# Reading a nanobody interface with a YcgL domain protein

The target is the YcgL domain-containing protein CVV10_02780 from Gammaproteobacteria, possibly just one domain of it, and the binder is a 112-residue nanobody. All structures and changes in binding here come from computation, not experiment.

Target sequence: MDDKRLLCTVYRSPKREGMYLYVRKDADLGELPEGLRKVFGAPALAMNLLLHAGRPLARVPVETVMTAIREQGFYLQMPPAESEPPLPLARNPDDA

Starting nanobody: EVQLVESGGGLVQAGGSLRLSCVASGIGANIDAMAWYRQPPGNERDWVATIIDKITMYADSVKGRFTVSRDNAKNTLYLQMNSLEPEDTATYYCWDIEKDIWGQGTLVTVSS

The predicted pose of the binder on its target:
């Protein structure tokens, strides 16, 4: 596996709008911690992403997400307190 | 009915420390899946830290300075805040993730 890139699947939570779970593509979700699965609910596929330094994310540095996936198998993005859920990808002039 | 009550906020100098508490009370209260959020003056409420069972997670801006923990015997969630900066000034809220219940908030002001 290339240390500079990480192919990832993003799931959204049916229980908590704005909560997202990032894992390696093809990860076995049954191996996630029980408390996490309970809070998150049945994962709904949002997208697949290739993570790398040149791909900014909306609310968190991409390096933080990649490190979490490599070290513990997942990254859990907590929702904002406001009602509108963010998209996982950043939007900026250079992100076309 | 479950209620969350935060306390421990106040005025502190930059570089100082505070410990916030969030007490959960009422029938069915627990602190198994909890988070801290903060709302700086004039800004949106932002995520700070989460504790779900044994898992702790932190926003990058507080990692290494803040520690979330709990005392199950007291149904109390804590946020230990060290090396405080003026940018940490906010009202801090605890959130019960499963029940979708918020506390009323406690104000932390960090002076330079």
């Amino acid at each position: 596996m290339d240390d500079k890139r990480l192919l990832c699947t993003v799931y959204r939570s049916p229980k908590r709008e704005g909560m997202y779970l990032y894992v390696r593509k093809d990860a076995d979700l049954g191996e996630l911690p029980e408390g996490l699965r309970k809070v998150f609910g049945a994962p709904a596929l949002a997208m697949n992403l290739l993570l790398h330094a040149g791909r900014p994310l909306a609310r968190v540095p991409v390096e933080t997400v990649m490190t979490a996936i490599r070290e513990q198998g997942f990254y859990l993005q907590m929702p904002p307190a406001e009602s509108e859920p963010p998209l996982p990808l950043a939007r900026n002039p250079d992100d076309a | 009915e479950v209620q969350l009550v935060e306390s421990g906020g106040g005025l502190v100098q930059a570089g100082g420390s505070l410990r916030l508490s969030c007490v959960a009370s009422g029938i069915g209260a627990n602190i198994d899946a909890m988070a801290w959020y903060r709302q700086p003056p004039g800004n949106e409420r932002d995520w700070v830290a989460t504790i779900i069972d044994k898992i702790t997670m932190y926003a990058d801006s507080v990692k290494g300075r803040f520690t979330v923990s709990r005392d199950n015997a007291k149904n109390t969630l804590y946020l230990q805040m060290n090396s405080l900066e003026p940018e940490d000034t906010a009202t801090y809220y605890c959130w019960d993730i499963e029940k979708d219940i918020w506390g009323q908030g406690t104000l932390v002001t960090v002076s330079s």

Residues are numbered sequentially along each chain, without an antibody numbering scheme.

The starting design sits on the target with both its loops and its framework. CDR2 lies against the target's P33, G35, F74 and L76, while CDR3 reaches the target's R16, K38, V39, M78 and P79. In the binder's framework, Y37 hydrogen-bonds to the backbone of target P79, W47 rests on target M78, R45 touches target A81, and D60 hydrogen-bonds to target T64.

Each mutant is built on and compared with the reference, the best design up to that point. All substitutions are in the nanobody.

## I52R

What does arginine do at position 52 of CDR2?

I52R is predicted to bind far worse. In the reference, I52 packs against G35 in a target helix, whereas the mutant cannot be placed with confidence. A long, charged side chain probably suits this close, nonpolar contact poorly.

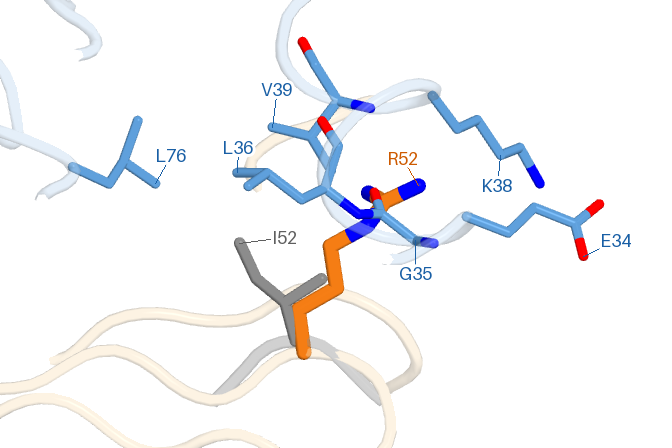
I52R, with the mutant laid onto the earlier pose near target G35, L36 and V39; in close-ups the old side chain is gray, the new one orange and the target's residues blue. Each close-up shows one of several predicted models, with close polar atoms joined by dashes; the text counts only contacts that most of the models share.

## A33P+M57F

How do a proline in CDR1 and a phenylalanine in CDR2 fare together?

Predicted affinity is lower for A33P+M57F. P33 of the binder packs on target V39, which alanine only grazed, and F57 adds target F74 to methionine's contact with L76. However, binder D53 loses its hydrogen bond to the target's G35 backbone, I55 leaves target F74, and E98 stops packing on target K38. The new packing may come at its neighbors' expense.

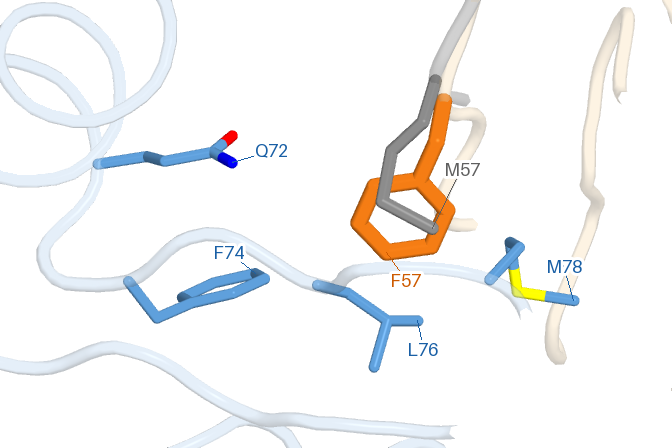
M57F beside target Q72, F74, L76 and M78.

## I52H+I97W

What happens when two isoleucines become aromatic residues?

I52H+I97W is expected to be a much weaker binder, and its pose is uncertain. Besides the contact of I52 with target G35, this puts at risk the packing of I97, in CDR3, on target V39 and M78. Rigid rings may not fit where the isoleucines sit, though either substitution could be responsible.

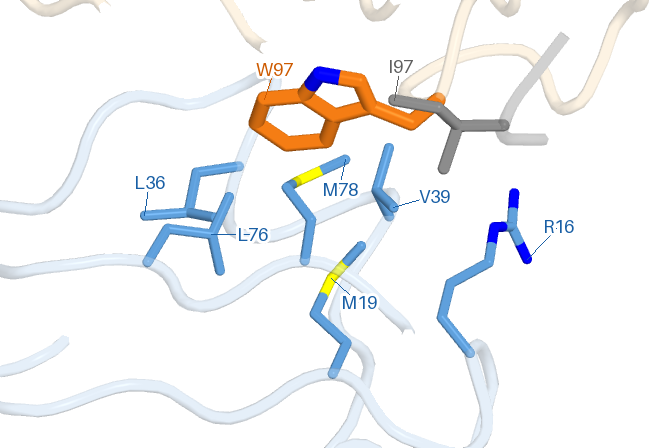
I97W among target R16, M19, V39 and M78.

## E98R+D100Q

How does CDR3 respond when arginine and glutamine replace two acidic residues?

E98R+D100Q is predicted to bind worse, and in a different pose. Originally E98 forms a salt bridge with target K38, and both acidic residues contact target R16. Now R98 lies on target L76 and M78, while Q100 packs on target Q72 and F74 and hydrogen-bonds to the Q72 backbone. Bringing positive charge toward a basic patch may drive the move.

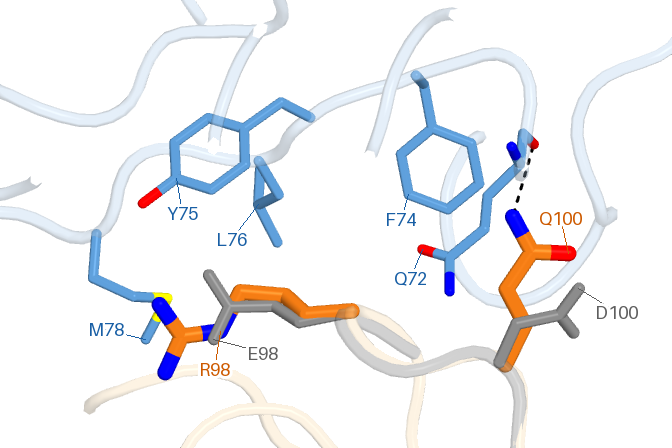
E98R+D100Q near target Q72, F74, L76 and M78, with the old binder laid onto the new pose.

## T50M+D53Q

What comes of lengthening two CDR2 side chains?

With T50M+D53Q, predicted affinity is lower. M50 packs on target M78 as threonine did. Q53 keeps the hydrogen bond to the target's G35 backbone and also packs there, and binder M57 picks up target Y75. These contacts do not explain the decline.

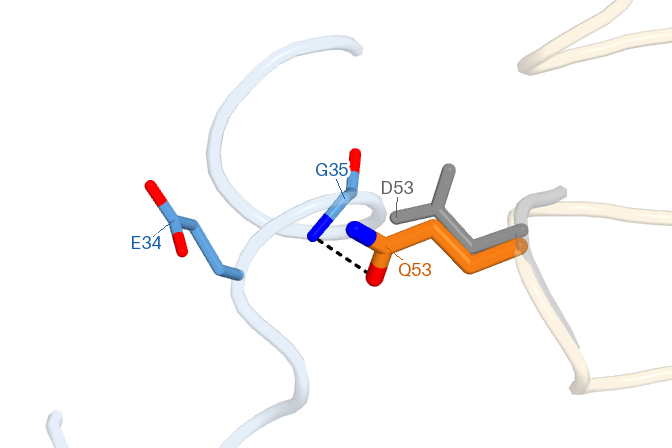
D53Q next to target E34 and G35.

## E98Y

What if position 98 alone changes, to tyrosine?

E98Y is predicted to bind about as well as the reference, which stays in place. The salt bridge and packing with target K38 disappear, but the hydrogen bond from the binder's backbone to target R16 survives. The salt bridge therefore seems to add little, as is common for ion pairs exposed to water.

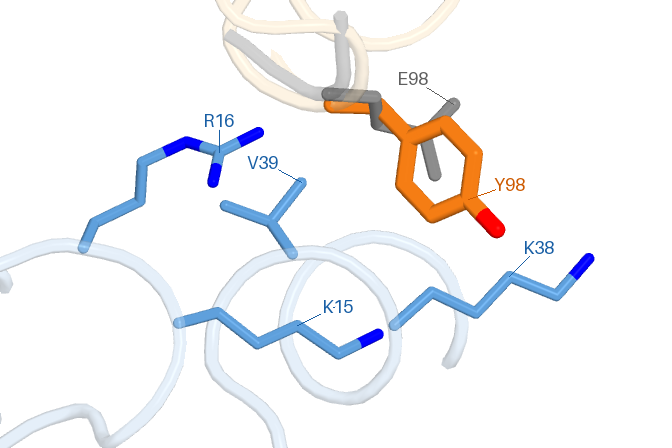
E98Y with target K15, R16, K38 and V39.

## D53Y+I55V

How does CDR2 take a larger residue at 53 and a smaller one at 55?

D53Y+I55V is expected to be a stronger binder and becomes the reference. Y53 trades aspartate's hydrogen bond for packing on target G35, and V55 keeps isoleucine's contacts with target P33 and F74. Elsewhere in the binder, I52 leaves target G35, E98 shifts its packing from target K38 to V39, and D100 gains a salt bridge with target R16. Glycine leaves a helix surface open for a ring to cover, which may help, but the gain belongs to the pair.

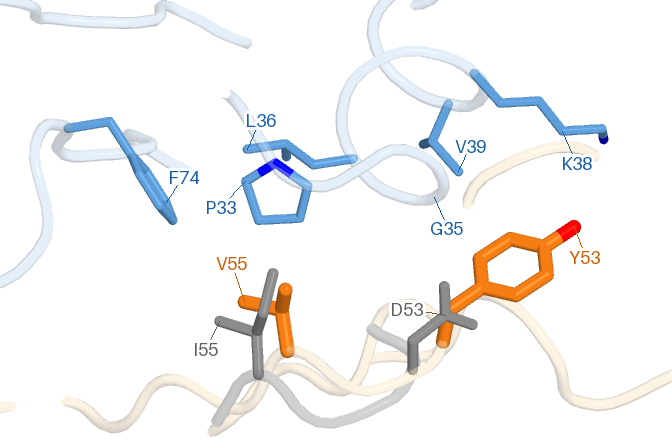
D53Y+I55V beside target P33, G35, K38, V39 and F74.

## A33V

What is the effect of valine at position 33 of CDR1?

Predicted affinity is far lower for A33V. The valine packs on target V39, which alanine hardly reaches, and binder I52 returns to target G35. Added contacts do not account for such a loss. One possibility is that the branched side chain crowds the space and disturbs how CDR2 settles.

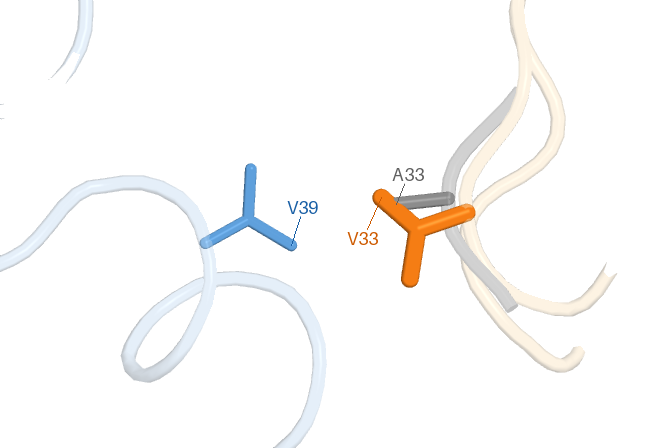
A33V facing target V39.

## D100P

How does proline compare with aspartate at position 100 of CDR3?

D100P is predicted to bind better and is carried forward. P100 still packs on target R16, though the salt bridge is gone, and binder Y53 gains a hydrogen bond to target K38. Proline restricts the backbone, so it may hold the loop in a useful shape that is worth more than the ion pair.

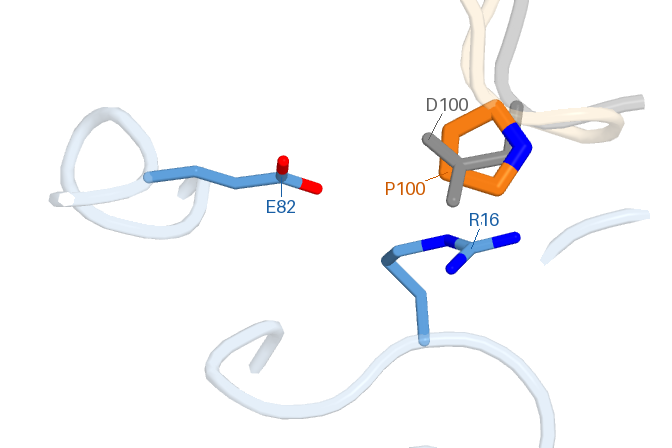
D100P near target R16 and E82.

## I52F

What does phenylalanine do at position 52?

I52F is expected to be a far weaker binder. In the current reference, I52 packs on target L36 and V39, but no reliable pose emerges for the mutant. Phenylalanine is hydrophobic too, so size and shape are the likely problem. That would also fit the results with arginine and histidine.

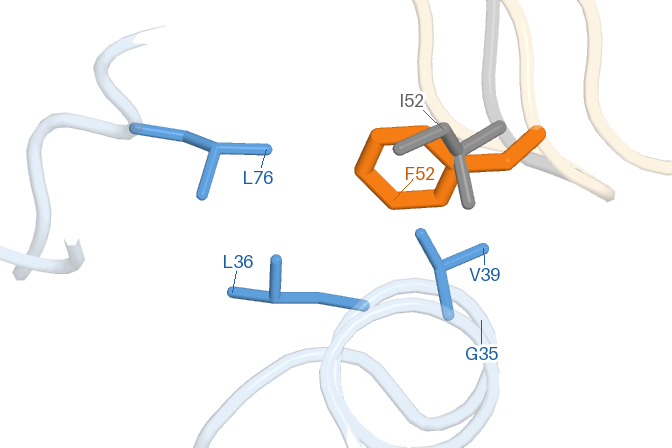
I52F among target G35, L36, V39 and L76.

## T50I+W95D

What follows from isoleucine in CDR2 combined with aspartate in CDR3?

T50I+W95D is predicted to bind much worse, with no dependable placement on the target. In the reference, T50 touches target M78, and W95 spans target R16, M78 and P79. Aspartate might seem a partner for arginine, but it cannot supply tryptophan's broad nonpolar face. That is a plausible cause, although T50I may contribute.

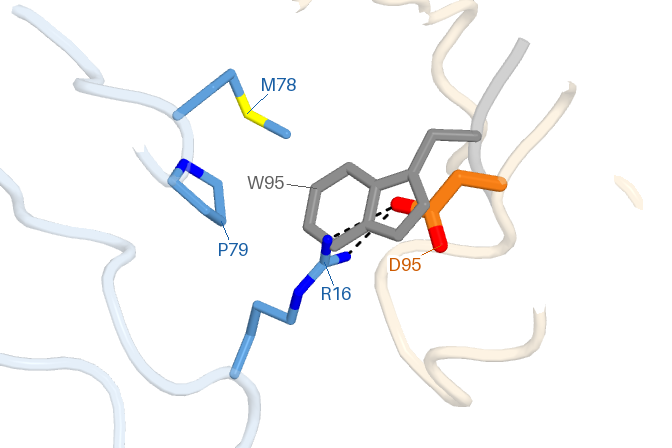
W95D beside target R16, M78 and P79.

## I97R

How does arginine fare at position 97 of CDR3?

Predicted affinity is much lower for I97R, whose pose is in doubt. I97 packs on target M78 while its backbone hydrogen-bonds to target R16. Arginine would bring extra length to a nonpolar spot and a positive charge close to another, both probably unfavorable.

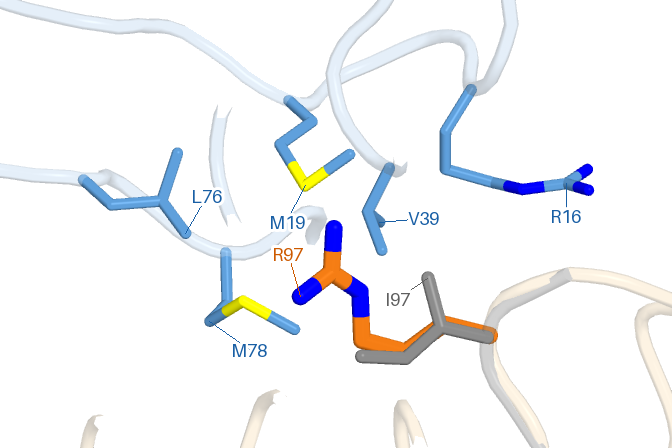
I97R near target R16, M19, V39 and M78, with the mutant laid onto the earlier pose.

## Y53F+I97P

What happens with phenylalanine at 53 and proline at 97?

Y53F+I97P is predicted to bind far worse, and its position on the target is unresolved. Phenylalanine lacks the hydroxyl with which Y53 hydrogen-bonds to target K38. Proline changes both the side chain that meets target M78 and the backbone that meets target R16. The two effects cannot be separated.

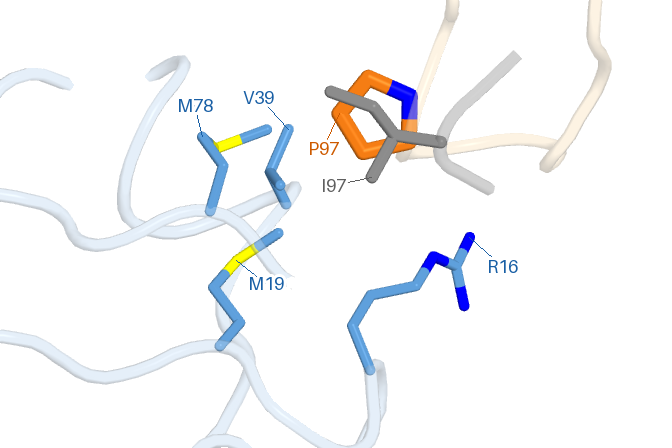
I97P with target R16, M19, V39 and M78.

## M57Q

What does a polar side chain do at position 57 of CDR2?

M57Q is expected to be a stronger binder, and it takes over as the reference. Methionine simply packs on target L76. Glutamine keeps that contact, adds packing on target Y75, and hydrogen-bonds to target Q72 and the L76 backbone. It has similar reach to methionine, and its amide appears to satisfy polar groups along this target strand.

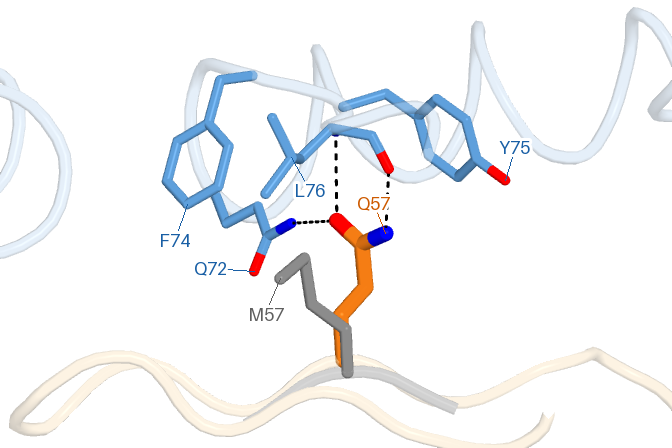
M57Q alongside target Q72, F74, Y75 and L76.

## T50P

How does proline compare with threonine at position 50?

Predicted affinity is essentially unchanged by T50P, so threonine is kept. P50 packs on target M78 just as T50 does, and binder Y53 adds packing on target K38. A compact side chain seems sufficient here, with no need for a hydroxyl.

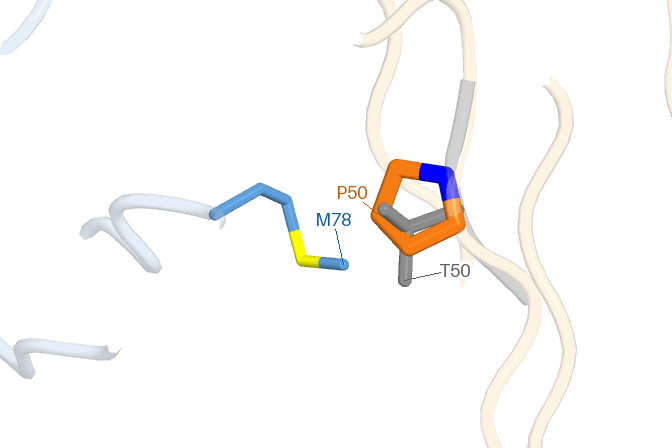
T50P next to target M78.

## P100F

What does an aromatic ring do at position 100?

P100F is predicted to bind worse. F100 packs on target R16, as proline does, and binder I97 and E98 now pack there too. Meanwhile binder W95 loses target R16, and Y53 loses target V39. This reshuffling fits the idea that proline helps by shaping the loop.

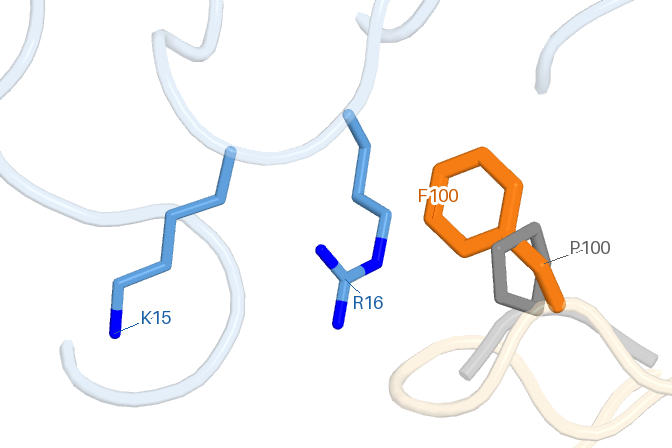
P100F beside target K15 and R16.

## Y53I+V55N

How do isoleucine at 53 and asparagine at 55 work together?

Y53I+V55N is expected to be a much weaker binder. Y53 covers target G35 and V39 and hydrogen-bonds to K38, whereas I53 only brushes G35. N55 still meets target P33 and F74, but brings a polar amide to nonpolar partners. Binder I52 regains target G35, while A33 loses target V39 and W102 loses target A81. Either substitution could account for the drop.

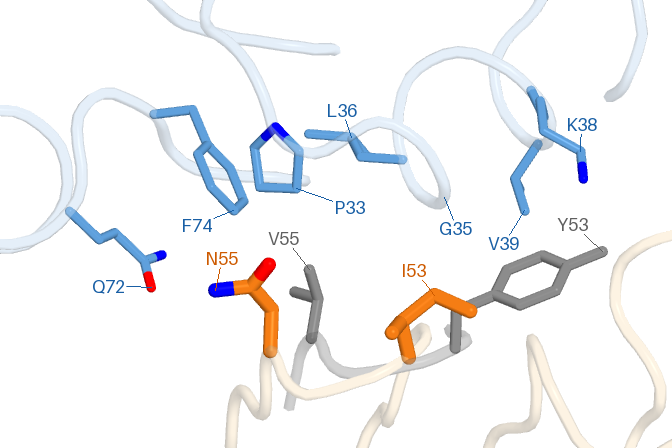
Y53I+V55N near target P33, G35, K38, V39 and F74.

## The resulting design

The best design overall carries D53Y+I55V+M57Q+D100P. It is predicted to bind far better than the starting nanobody, and its interface is modelled with confidence.

Final sequence: EVQLVESGGGLVQAGGSLRLSCVASGIGANIDAMAWYRQPPGNERDWVATIIYKVTQYADSVKGRFTVSRDNAKNTLYLQMNSLEPEDTATYYCWDIEKPIWGQGTLVTVSS

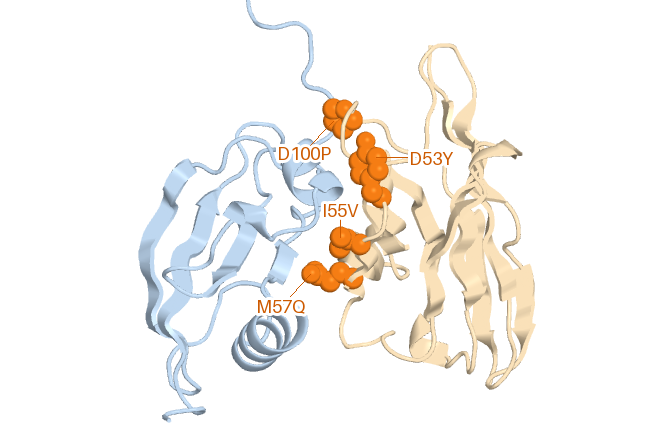
The whole final complex, with the target pale blue, the binder pale orange and the side chains that differ from the start as orange spheres.

## What this target wants from a binder

The predictions favor a closely fitted nonpolar center. Binder I52 sits on target L36 and V39, while binder W47, T50, W95 and I97 gather around target M78. Isoleucine is the preferred choice at 52 and 97, since every mutant replacing either has far lower predicted affinity. Tryptophan at 95 looks worth keeping, though it is replaced only as part of a pair. Position 50 accepts threonine or proline, and position 33 favors a small alanine.

Around that center, the predictions favor binder Y53 over the target's G35 helix, with its hydroxyl reaching K38, together with V55 against target P33 and F74. Glutamine at 57 supplies hydrogen bonds to target Q72 and the L76 backbone, and proline at 100 suits the loop beside target R16. Framework Y37 and D60 add hydrogen bonds to target P79 and T64, though their importance is untested.

The predictions argue against bulky or positively charged residues at 52 and 97, valine at 33, and phenylalanine in place of P100. Salt bridges to target R16 and K38 appear dispensable. Extra contacts alone are a poor guide, because several mutants gain them and are still expected to be weaker binders.